# Redesigning a minibinder against a DUF4440 domain-containing protein

The target, a DUF4440 domain-containing protein: MSLQTSPILTSNPTDEAAIRRILQQMVDAWKRGDGAAYAAVFTEDADYIAFNGTHFKGHQEIASSHQQLFDTFLKGTYLKGDIKSMRFLSPEIALVHANYGIVDSWRTEVSLMRESIETFVALKRNGEWLFTAFHITRVQHRNWLQWVLYAIALRFSR

The starting minibinder: MTKREKELLEQIESYAFQISLAIKALSSDSDSEDSKIVAAYVDDDDLIELIINLVKNTIEYIEELS

In silico complex, binder last:
């Protein structure tokens, strides 16, 4: 009688946990405002594409741009969201979709106006998972009428 | 000044700073690397939301004074 091993299941659960861990490290680095730690979850040749098409290529561009943002525009913010799906394309490649938003440190909710969808490609090399590609898209569901309704809702949402 | 009033003013200052940076990033008048980097994280919807949040906090501050 052979003892059951689940090579696919063992690979997926352990690998899934590792990918969730580097995503959590990314989230934690943002909250600390640490650009080097934020970039550390990416490969040295990673492609980081912002929602407006700006391309940060590689570890140094990701680190320095985000350190500058964490010192200025993103100071005092944190990320809130969830992984929505994770699919293994091979034992060493995973496709991850998530929905995160940027939240001010004195708030607990992502506003409807800041919703986004993130796509990550995770790569396993030498036993370690890192992100090698990142692309973010803003969820567009606003027009002038929706802006008016949003402003009214904020007035009453204390 | 109460603790709550001070907190509200600090949040208003933070929003005002973010609004200033967002306006610079959305305009075409700056060559600075800082403005290009901020532009990767802000669009018109973000600027409008920052302004709405500033107004919300300002109203709350006025209510706290009364």
């Amino acid at each position: 009688m052979s003892l059951q091993t689940s090579p696919i299941l063992t690979s997926n659960p352990t690998d899934e946990a590792a990918i969730r861990r580097i995503l959590q490290q990314m989230v934690d680095a943002w909250k600390r405002g640490d650009g080097a730690a934020y970039a550390a979850v990416f490969t040295e040749d990673a492609d980081y594409i912002a929602f407006n098409g700006t391309h940060f290529k590689g570890h140094q561009e990701i680190a320095s741009s985000h350190q500058q943002l964490f010192d200025t525009f993103l100071k005092g913010t944190y990320l809130k969201g969830d992984i929505k799906s994770m699919r293994f394309l091979s034992p060493e490649i995973a496709l991850v979709h998530a929905n995160y938003g940027i939240v001010d440190s004195w708030r607990t909710e992502v506003s409807l106006m800041r919703e986004s969808i993130e796509t990550f490609v995770a790569l396993k090399r030498n036993g370690e998972w890192l992100f090698t590609a990142f692309h973010i898209t803003r969820v567009q569901h606003r027009n002038w009428l929706q802006w008016v309704l949003y402003a009214i809702a904020l007035r009453f949402s204390r | 000044m109460t603790k709550r009033e001070k907190e509200l003013l600090e949040q208003i200052e933070s929003y005002a700073f973010q609004i200033s940076l967002a306006i610079k990033a959305l305009s075409s008048d700056s060559d600075s690397e800082d403005s290009k980097i901020v532009a990767a994280y802000v669009d018109d919807d973000d600027l409008i939301e920052l302004i709405i949040n500033l107004v919300k906090n300002t109203i709350e501050y006025i209510e706290e004074l009364s």

All structures and effects on binding here were computed, not measured, with each outcome reflecting how a structure prediction model judged the interface.

## Step 1: arginine in place of Lys36, isoleucine in place of Asp46

In the starting binder, Lys36 had no lasting contact, while Asp46 formed a salt bridge with the target's Arg138. The double swap ranked higher and became the incumbent, the design to beat.

Ile46 packed against Arg138, and the binder's Asp45 took over the salt bridge, giving up target Trp147. Arg36 only grazed target Thr54 and Phe56. Adding nonpolar packing while keeping the charge paired may have helped, though neither swap was tested alone.

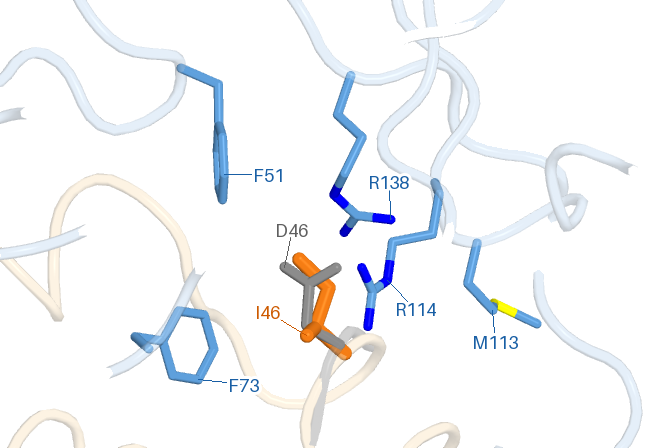
Isoleucine (orange) in place of Asp46 (gray), with target Phe51, Phe73, Met113, Arg114 and Arg138 in blue. Here and below, any dashes link polar atoms that lie close in one sampled model; only those that persist from model to model count as bonds in the text.

## Step 2: serine in place of Glu10

Glu10, in the binder's first helix, had no regular partner on the target. With serine there, the design ranked about level, so the incumbent stayed. Serine found no partner either, which probably explains why removing the charge mattered so little.

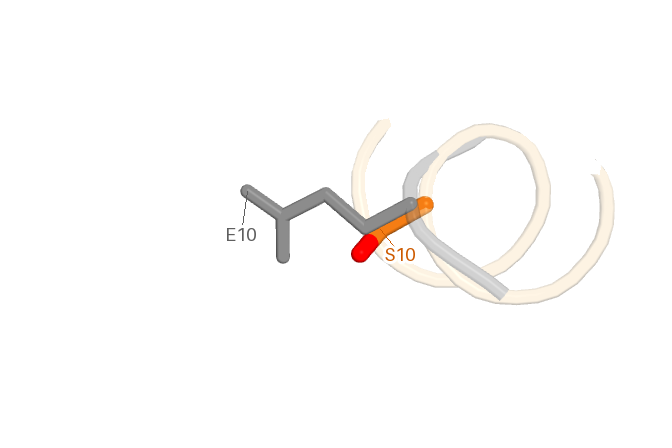
Serine in place of Glu10, with no target residue near enough to show.

## Step 3: serine in place of Asp34

From the binder's second helix, Asp34 lay against target Gln68 and hydrogen-bonded to it. The ranking hardly moved, and the swap was dropped. The shorter serine only brushed Gln68, suggesting that the original hydrogen bond contributed little.

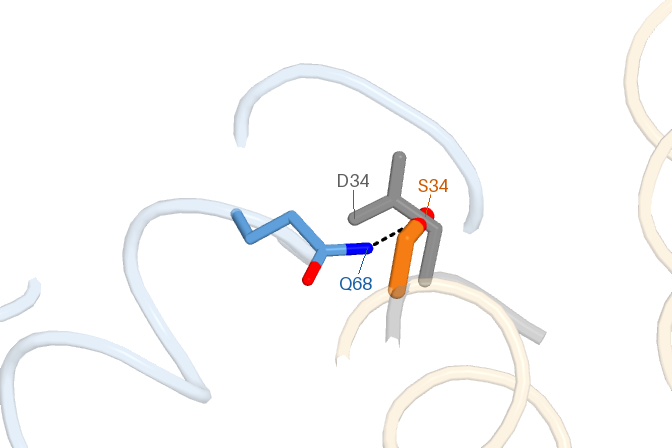
Serine in place of Asp34, beside target Gln68.

## Step 4: alanine in place of Ser14, leucine in place of both Ile37 and Ala39

The binder's Ser14 rested on target Trp106. In its second helix, Ile37 touched target Ser65 and Leu69, and the Ala39 backbone hydrogen-bonded to target Asn52. Together the swaps ranked higher and were kept.

Ala14 and Leu39 preserved the old contacts, while Leu37 additionally reached target Phe56 and Gln68. Leucine branches farther from the backbone than isoleucine and may have fitted this patch better. Alanine also favors helices more than serine does, so the credit could be shared.

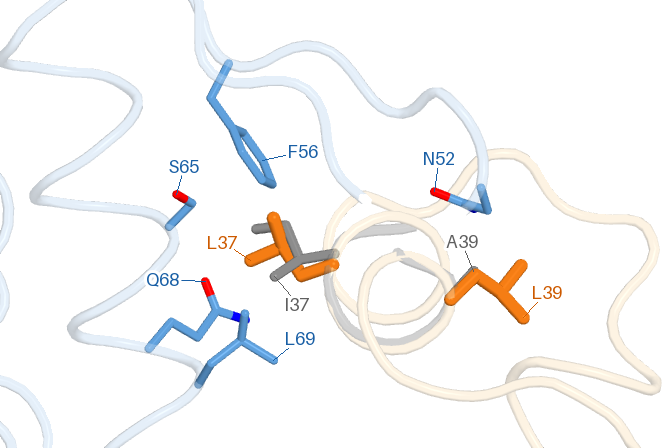
Leucine in place of both Ile37 and Ala39, with target Asn52, Phe56, Ser65, Gln68 and Leu69.

## Step 5: alanine in place of Leu37, tryptophan in place of Tyr41

The binder's Leu37 covered target Phe56, Ser65, Gln68 and Leu69. One turn along, Tyr41 nestled among target Trp30, His66, Leu69, Phe73, Leu74 and Ile102, hydrogen-bonding to Tyr48 and His66. This pair ranked far lower and was discarded.

Ala37 held only Leu69. Trp41 reached target Ile136 but lost the hydrogen bonds and the packing with His66 and Phe73. The pocket probably suited a ring tipped with a hydroxyl, although shrinking position 37 may also have hurt.

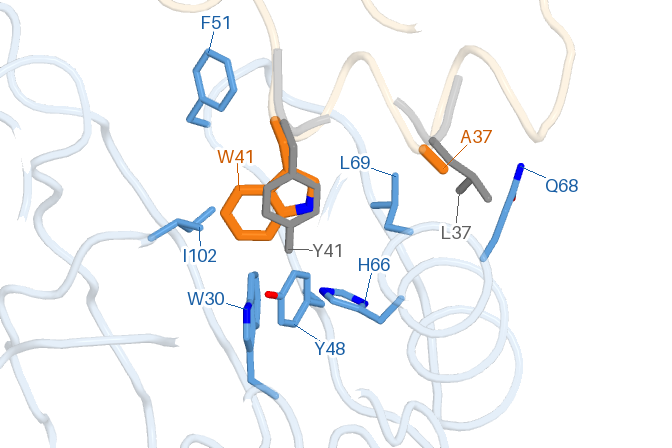
Tryptophan in place of Tyr41 and alanine in place of Leu37, near target Trp30, Tyr48, His66 and Leu69.

## Step 6: lysine in place of Gln18

Gln18, in the binder's first helix, leaned on target Phe73 and hydrogen-bonded to its backbone. Lysine ranked higher, giving a new incumbent.

Lys18 kept those interactions and added a hydrogen bond to the target's Lys75 backbone and a salt bridge with its Asp104. A flexible chain ending in a positive charge likely suited this cluster of backbone oxygens and an acid. Contacts along the binder's third helix also rearranged.

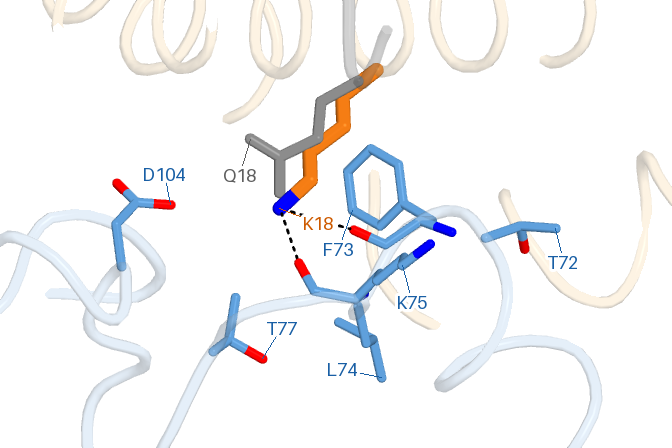
Lysine in place of Gln18, near target Phe73, Lys75 and Asp104.

## Step 7: tyrosine in place of Lys18

The binder's new Lys18 linked target Phe73, Lys75 and Asp104. With tyrosine the design ranked far lower, so lysine stayed.

Tyr18 still lay on Phe73 and bonded to the Lys75 backbone, but the salt bridge and the Phe73 backbone bond disappeared. The binder's Phe17, Ala40 and Tyr41 also lost some packing, suggesting that the rigid ring disturbed the wider fit.

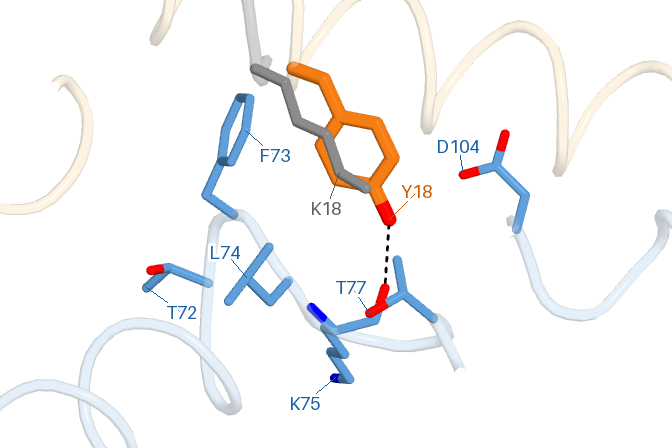
Tyrosine in place of Lys18, near target Phe73, Lys75 and Asp104.

## Step 8: phenylalanine in place of Tyr15, tyrosine in place of Leu39, glutamine in place of Asn57

The binder's Tyr15 packed against target Asp104 and Trp106, hydrogen-bonding to them and to Arg107. Its Leu39 backbone bonded to target Asn52, and its Asn57 to Arg107. The combination ranked far lower and was set aside.

The binder shifted on the target. Phe15 retained only Trp106 packing, Gln57 moved onto Trp106, and Tyr39 kept the backbone bond. Losing the Tyr15 hydroxyl was a plausible cause, but the other swaps could have contributed.

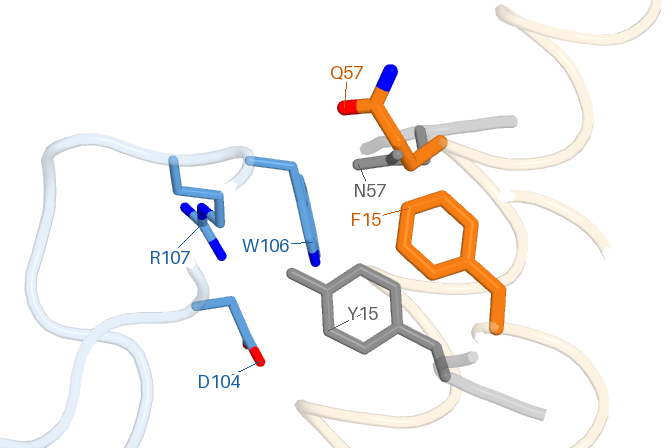
Phenylalanine in place of Tyr15 and glutamine in place of Asn57, with target Asp104, Trp106 and Arg107.

## Step 9: valine in place of Ile46, serine in place of Ile48

In the binder's third helix, Ile46 sat against target Met113 and Arg138, while Ile48 skimmed target Trp147. The result ranked roughly even with the incumbent, which remained.

Val46 made only glancing contacts, Ser48 made none that lasted, and the binder's Lys18 lost its salt bridge. Close packing at position 46 apparently was not essential, which tempers the packing explanation for step 1.

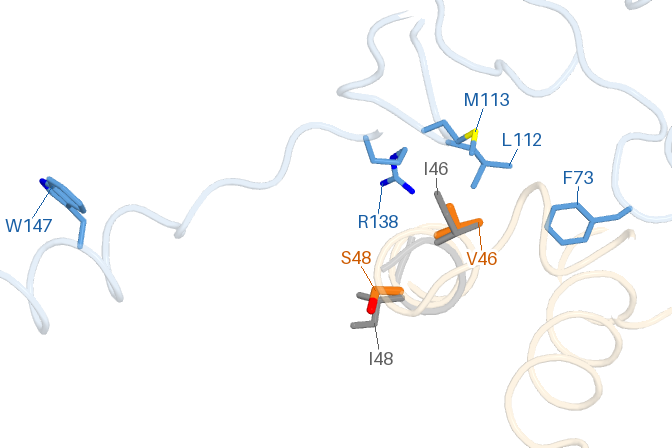
Valine in place of Ile46 and serine in place of Ile48, near target Met113, Arg138 and Trp147.

## Step 10: glycine in place of both Asp29 and Ser30, threonine in place of Val42

These swaps all fell in binder loops. Asp29 and Ser30 had no persistent target contacts, whereas Val42 touched target Phe73. The design ranked higher, and all three were carried forward.

Thr42 stayed on Phe73, joined by the binder's Ala22, while the glycines remained unengaged. Binder Asp45 regained its salt bridge to target Arg138, but binder Lys18 lost its bridge and its Phe73 backbone bond. These mixed changes did not clearly explain the gain; perhaps glycine eased the turn between helices.

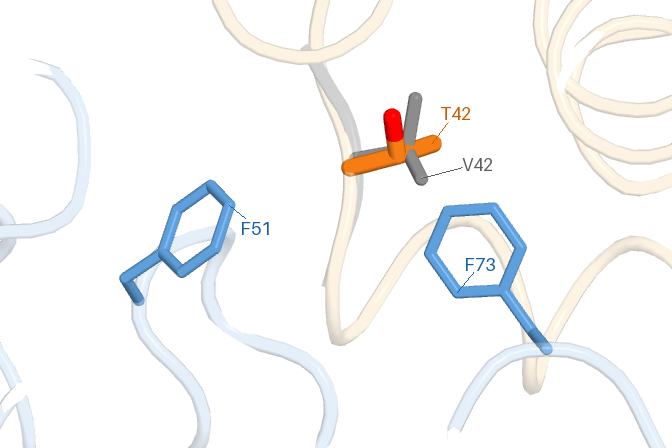
Threonine in place of Val42, with target Phe51 and Phe73.

## Step 11: glutamate in place of Ile52

The binder's Ile52 had originally touched target Trp147, Tyr150 and Leu154, but no longer did so consistently. Glutamate left the ranking essentially unchanged and was not adopted. It too lacked a partner, so this third-helix position seemed peripheral by now.

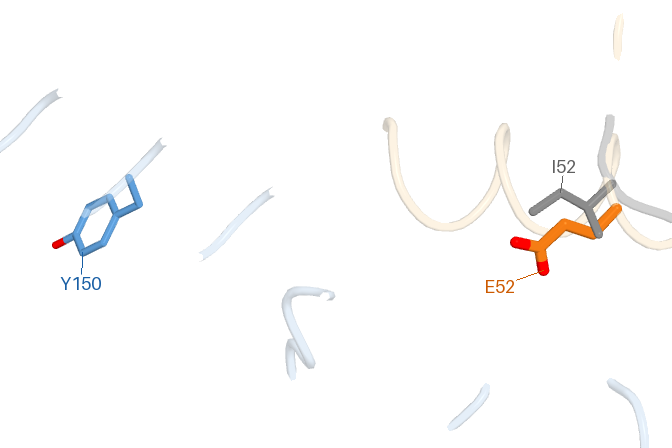
Glutamate in place of Ile52, near target Tyr150.

## Step 12: glutamate in place of both Tyr15 and Asp34, glutamine in place of Phe17

On the binder, Tyr15 engaged target Asp104, Trp106 and Arg107, Phe17 covered target Thr72, and Asp34 grazed target Gln68. This variant ranked lower, leaving the incumbent in place.

Glu15 lost the tyrosine's network and brought a negative charge near Asp104. Gln17 let go of Thr72, which Glu34 only brushed. Charge repulsion and lost aromatic packing were both plausible costs.

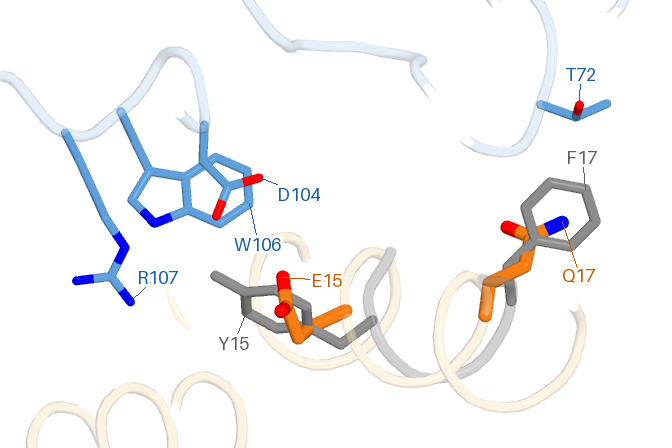
Glutamate in place of Tyr15 and glutamine in place of Phe17, with target Thr72, Asp104, Trp106 and Arg107.

## Step 13: asparagine in place of Leu21, glutamine in place of both Ile46 and Glu49

The binder's Leu21 touched target Thr72 and Phe73, and its Ile46 touched target Arg114 and Arg138. Its Glu49 hydrogen-bonded to target Ser111 and lay along Met113 and Arg114, pairing with the latter's charge. The trio ranked lower and was rejected.

Asn21 scarcely reached Phe73, and Gln49 kept some packing without the polar bonds. Gln46 gained a hydrogen bond to the Met113 backbone, apparently too little to offset thinner coverage of Phe73 and the missing salt bridge.

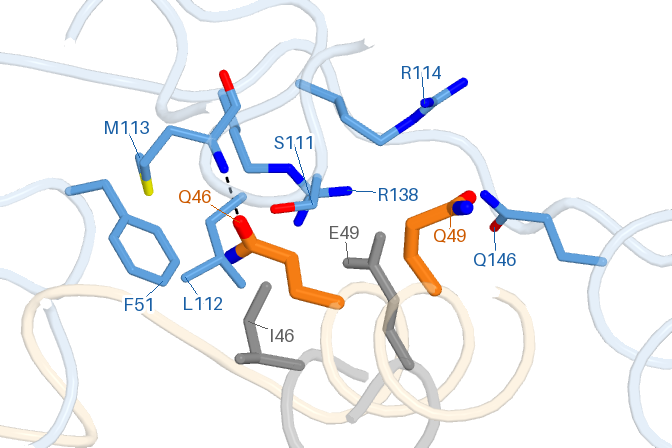
Glutamine in place of both Ile46 and Glu49, near target Ser111, Met113, Arg114 and Arg138.

## Step 14: leucine in place of Gln11, methionine in place of Tyr41, glutamine in place of Asp43

Binder Gln11 rested on target Trp106, and binder Tyr41 filled the pocket by target Tyr48 and His66. In the following loop, Asp43 touched target Phe51 and paired with Arg138. These swaps ranked far lower and were not kept.

Leu11 still met Trp106. Met41 retained some hydrophobic packing but no hydrogen bonds, and Gln43 touched Arg138 without a salt bridge. As in step 5, losing Tyr41 was a likely but unisolated cause.

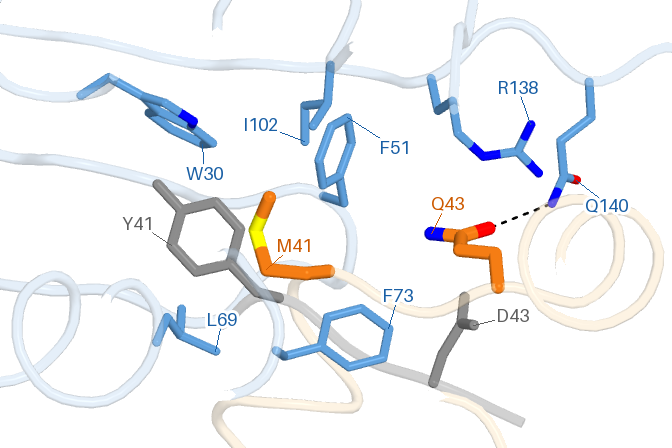
Methionine in place of Tyr41 and glutamine in place of Asp43, near target Trp30, Phe51, Leu69 and Arg138.

## Step 15: tryptophan in place of both Glu49 and Leu50

From the binder's third helix, Glu49 engaged target Ser111, Met113 and Arg114, and Leu50 met target Phe73. The tryptophans ranked far lower, and the incumbent held.

Both kept the same partners, but the Arg114 salt bridge vanished. Binder Tyr15 also lost hold of target Asp104, and binder Lys18 of the target's Lys75 backbone. The large rings may have crowded these neighboring interactions.

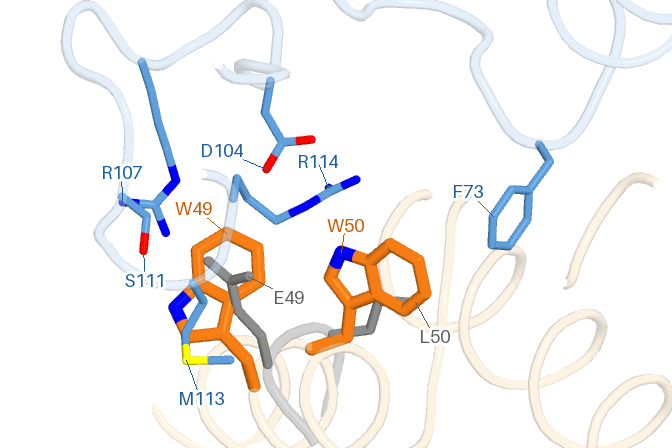
Tryptophan in place of both Glu49 and Leu50, near target Phe73, Ser111, Met113 and Arg114.

## Step 16: glutamine in place of Tyr15, aspartate in place of Glu33, alanine in place of Leu39

The binder's Tyr15 bonded to target Asp104, Trp106 and Arg107, its Glu33 skimmed target Gln68, and its Leu39 backbone bonded to target Asn52. Ranking far lower, this design was dropped.

Gln15 kept only Trp106 packing, Asp33 disengaged, and Ala39 preserved the backbone bond. The lost Tyr15 network was the likeliest explanation, though, as in step 8, Leu39 changed too.

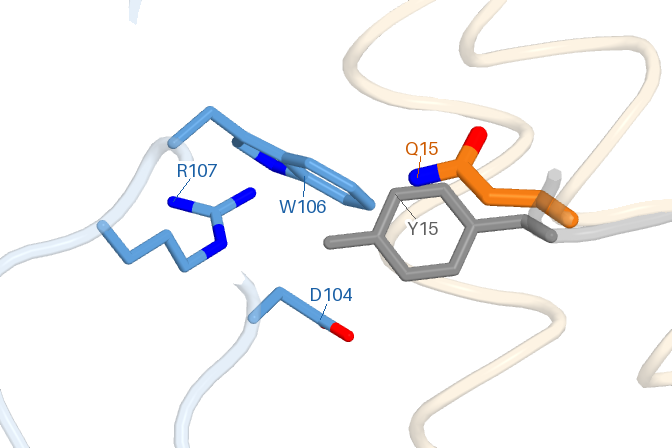
Glutamine in place of Tyr15, with target Asp104, Trp106 and Arg107.

## Step 17: tyrosine in place of Ala14, tryptophan in place of Leu21, valine in place of Thr42

By now the binder's Ala14 only grazed target Trp106. Its Leu21 and Thr42 both met target Phe73, with Leu21 also on target Thr72. The set ranked lower and was passed over.

Tyr14 packed against target Gly76, Asp104 and Trp106, bonding to Asp104 and the Gly76 backbone, while binder Tyr15 lost its Trp106 hydrogen bond. Val42 stayed on Phe73, but binder Trp21 and Ala22 did not. The new contacts may have been worth less than those lost.

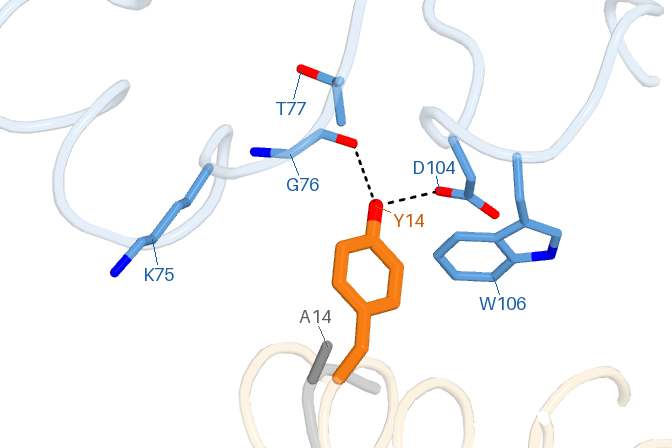
Tyrosine in place of Ala14, near target Gly76, Asp104 and Trp106.

## Step 18: lysine in place of Ala14, tyrosine in place of Leu50

Binder Ala14 lightly touched target Trp106, and binder Leu50 lay against target Phe73. This pair ranked far lower and was not retained.

Lys14 packed against Trp106, Tyr50 remained on Phe73, and binder Ile46 lost target Arg114. The contacts did not explain so large a drop, although step 15 also hinted that position 50 tolerated aromatic bulk poorly.

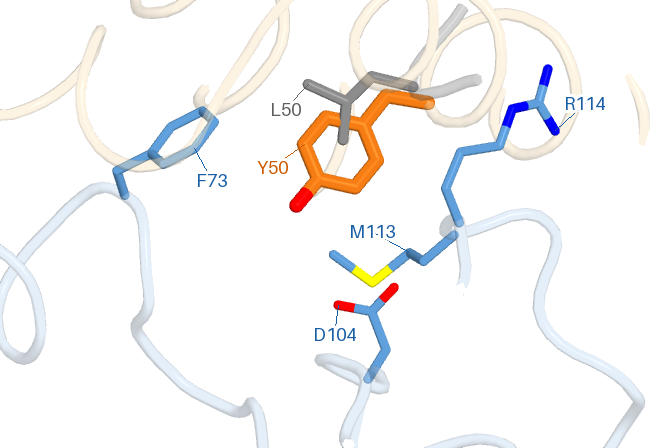
Tyrosine in place of Leu50, with target Phe73, Asp104, Met113 and Arg114.

## The final design and what this target favors

The best design was the incumbent from step 10, which combined the swaps of steps 1, 4, 6 and 10. It ranked far higher than the start, with a confidently predicted interface.

Its sequence: MTKREKELLEQIEAYAFKISLAIKALSSGGDSEDSRLVLAYTDDDILIELIINLVKNTIEYIEELS

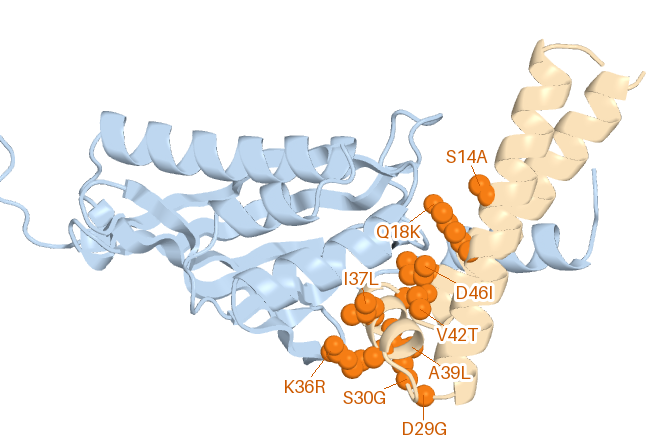
The final complex, with the target pale blue, the binder pale orange and side chains changed from the start as orange spheres.

The predictions favored two binder tyrosines. Tyr41 filled a largely hydrophobic pocket while bonding to target Tyr48 and His66, and Tyr15 engaged target Asp104, Trp106 and Arg107. Every design replacing either ranked lower, though always with other swaps present. The cleanest evidence concerned binder position 18, beside the target's Phe73 to Lys75 backbone, where lysine outranked glutamine and far outranked tyrosine.

Around target Phe73, the favored designs used modest side chains such as Leu21, Thr42 and Leu50, with Leu37 on the neighboring patch. They also kept acidic binder residues at 43, 45 and 49 facing target Arg114, Arg138 and Arg142. Binder positions 10, 34, 48 and 52 tolerated the serine or glutamate tried in steps that ranked level.

The predictions argued against large rings at binder positions 18, 21, 49 and 50, a negative charge next to target Asp104, and giving up either tyrosine's hydrogen bonds. Except at position 18, these cautions came from combined swaps.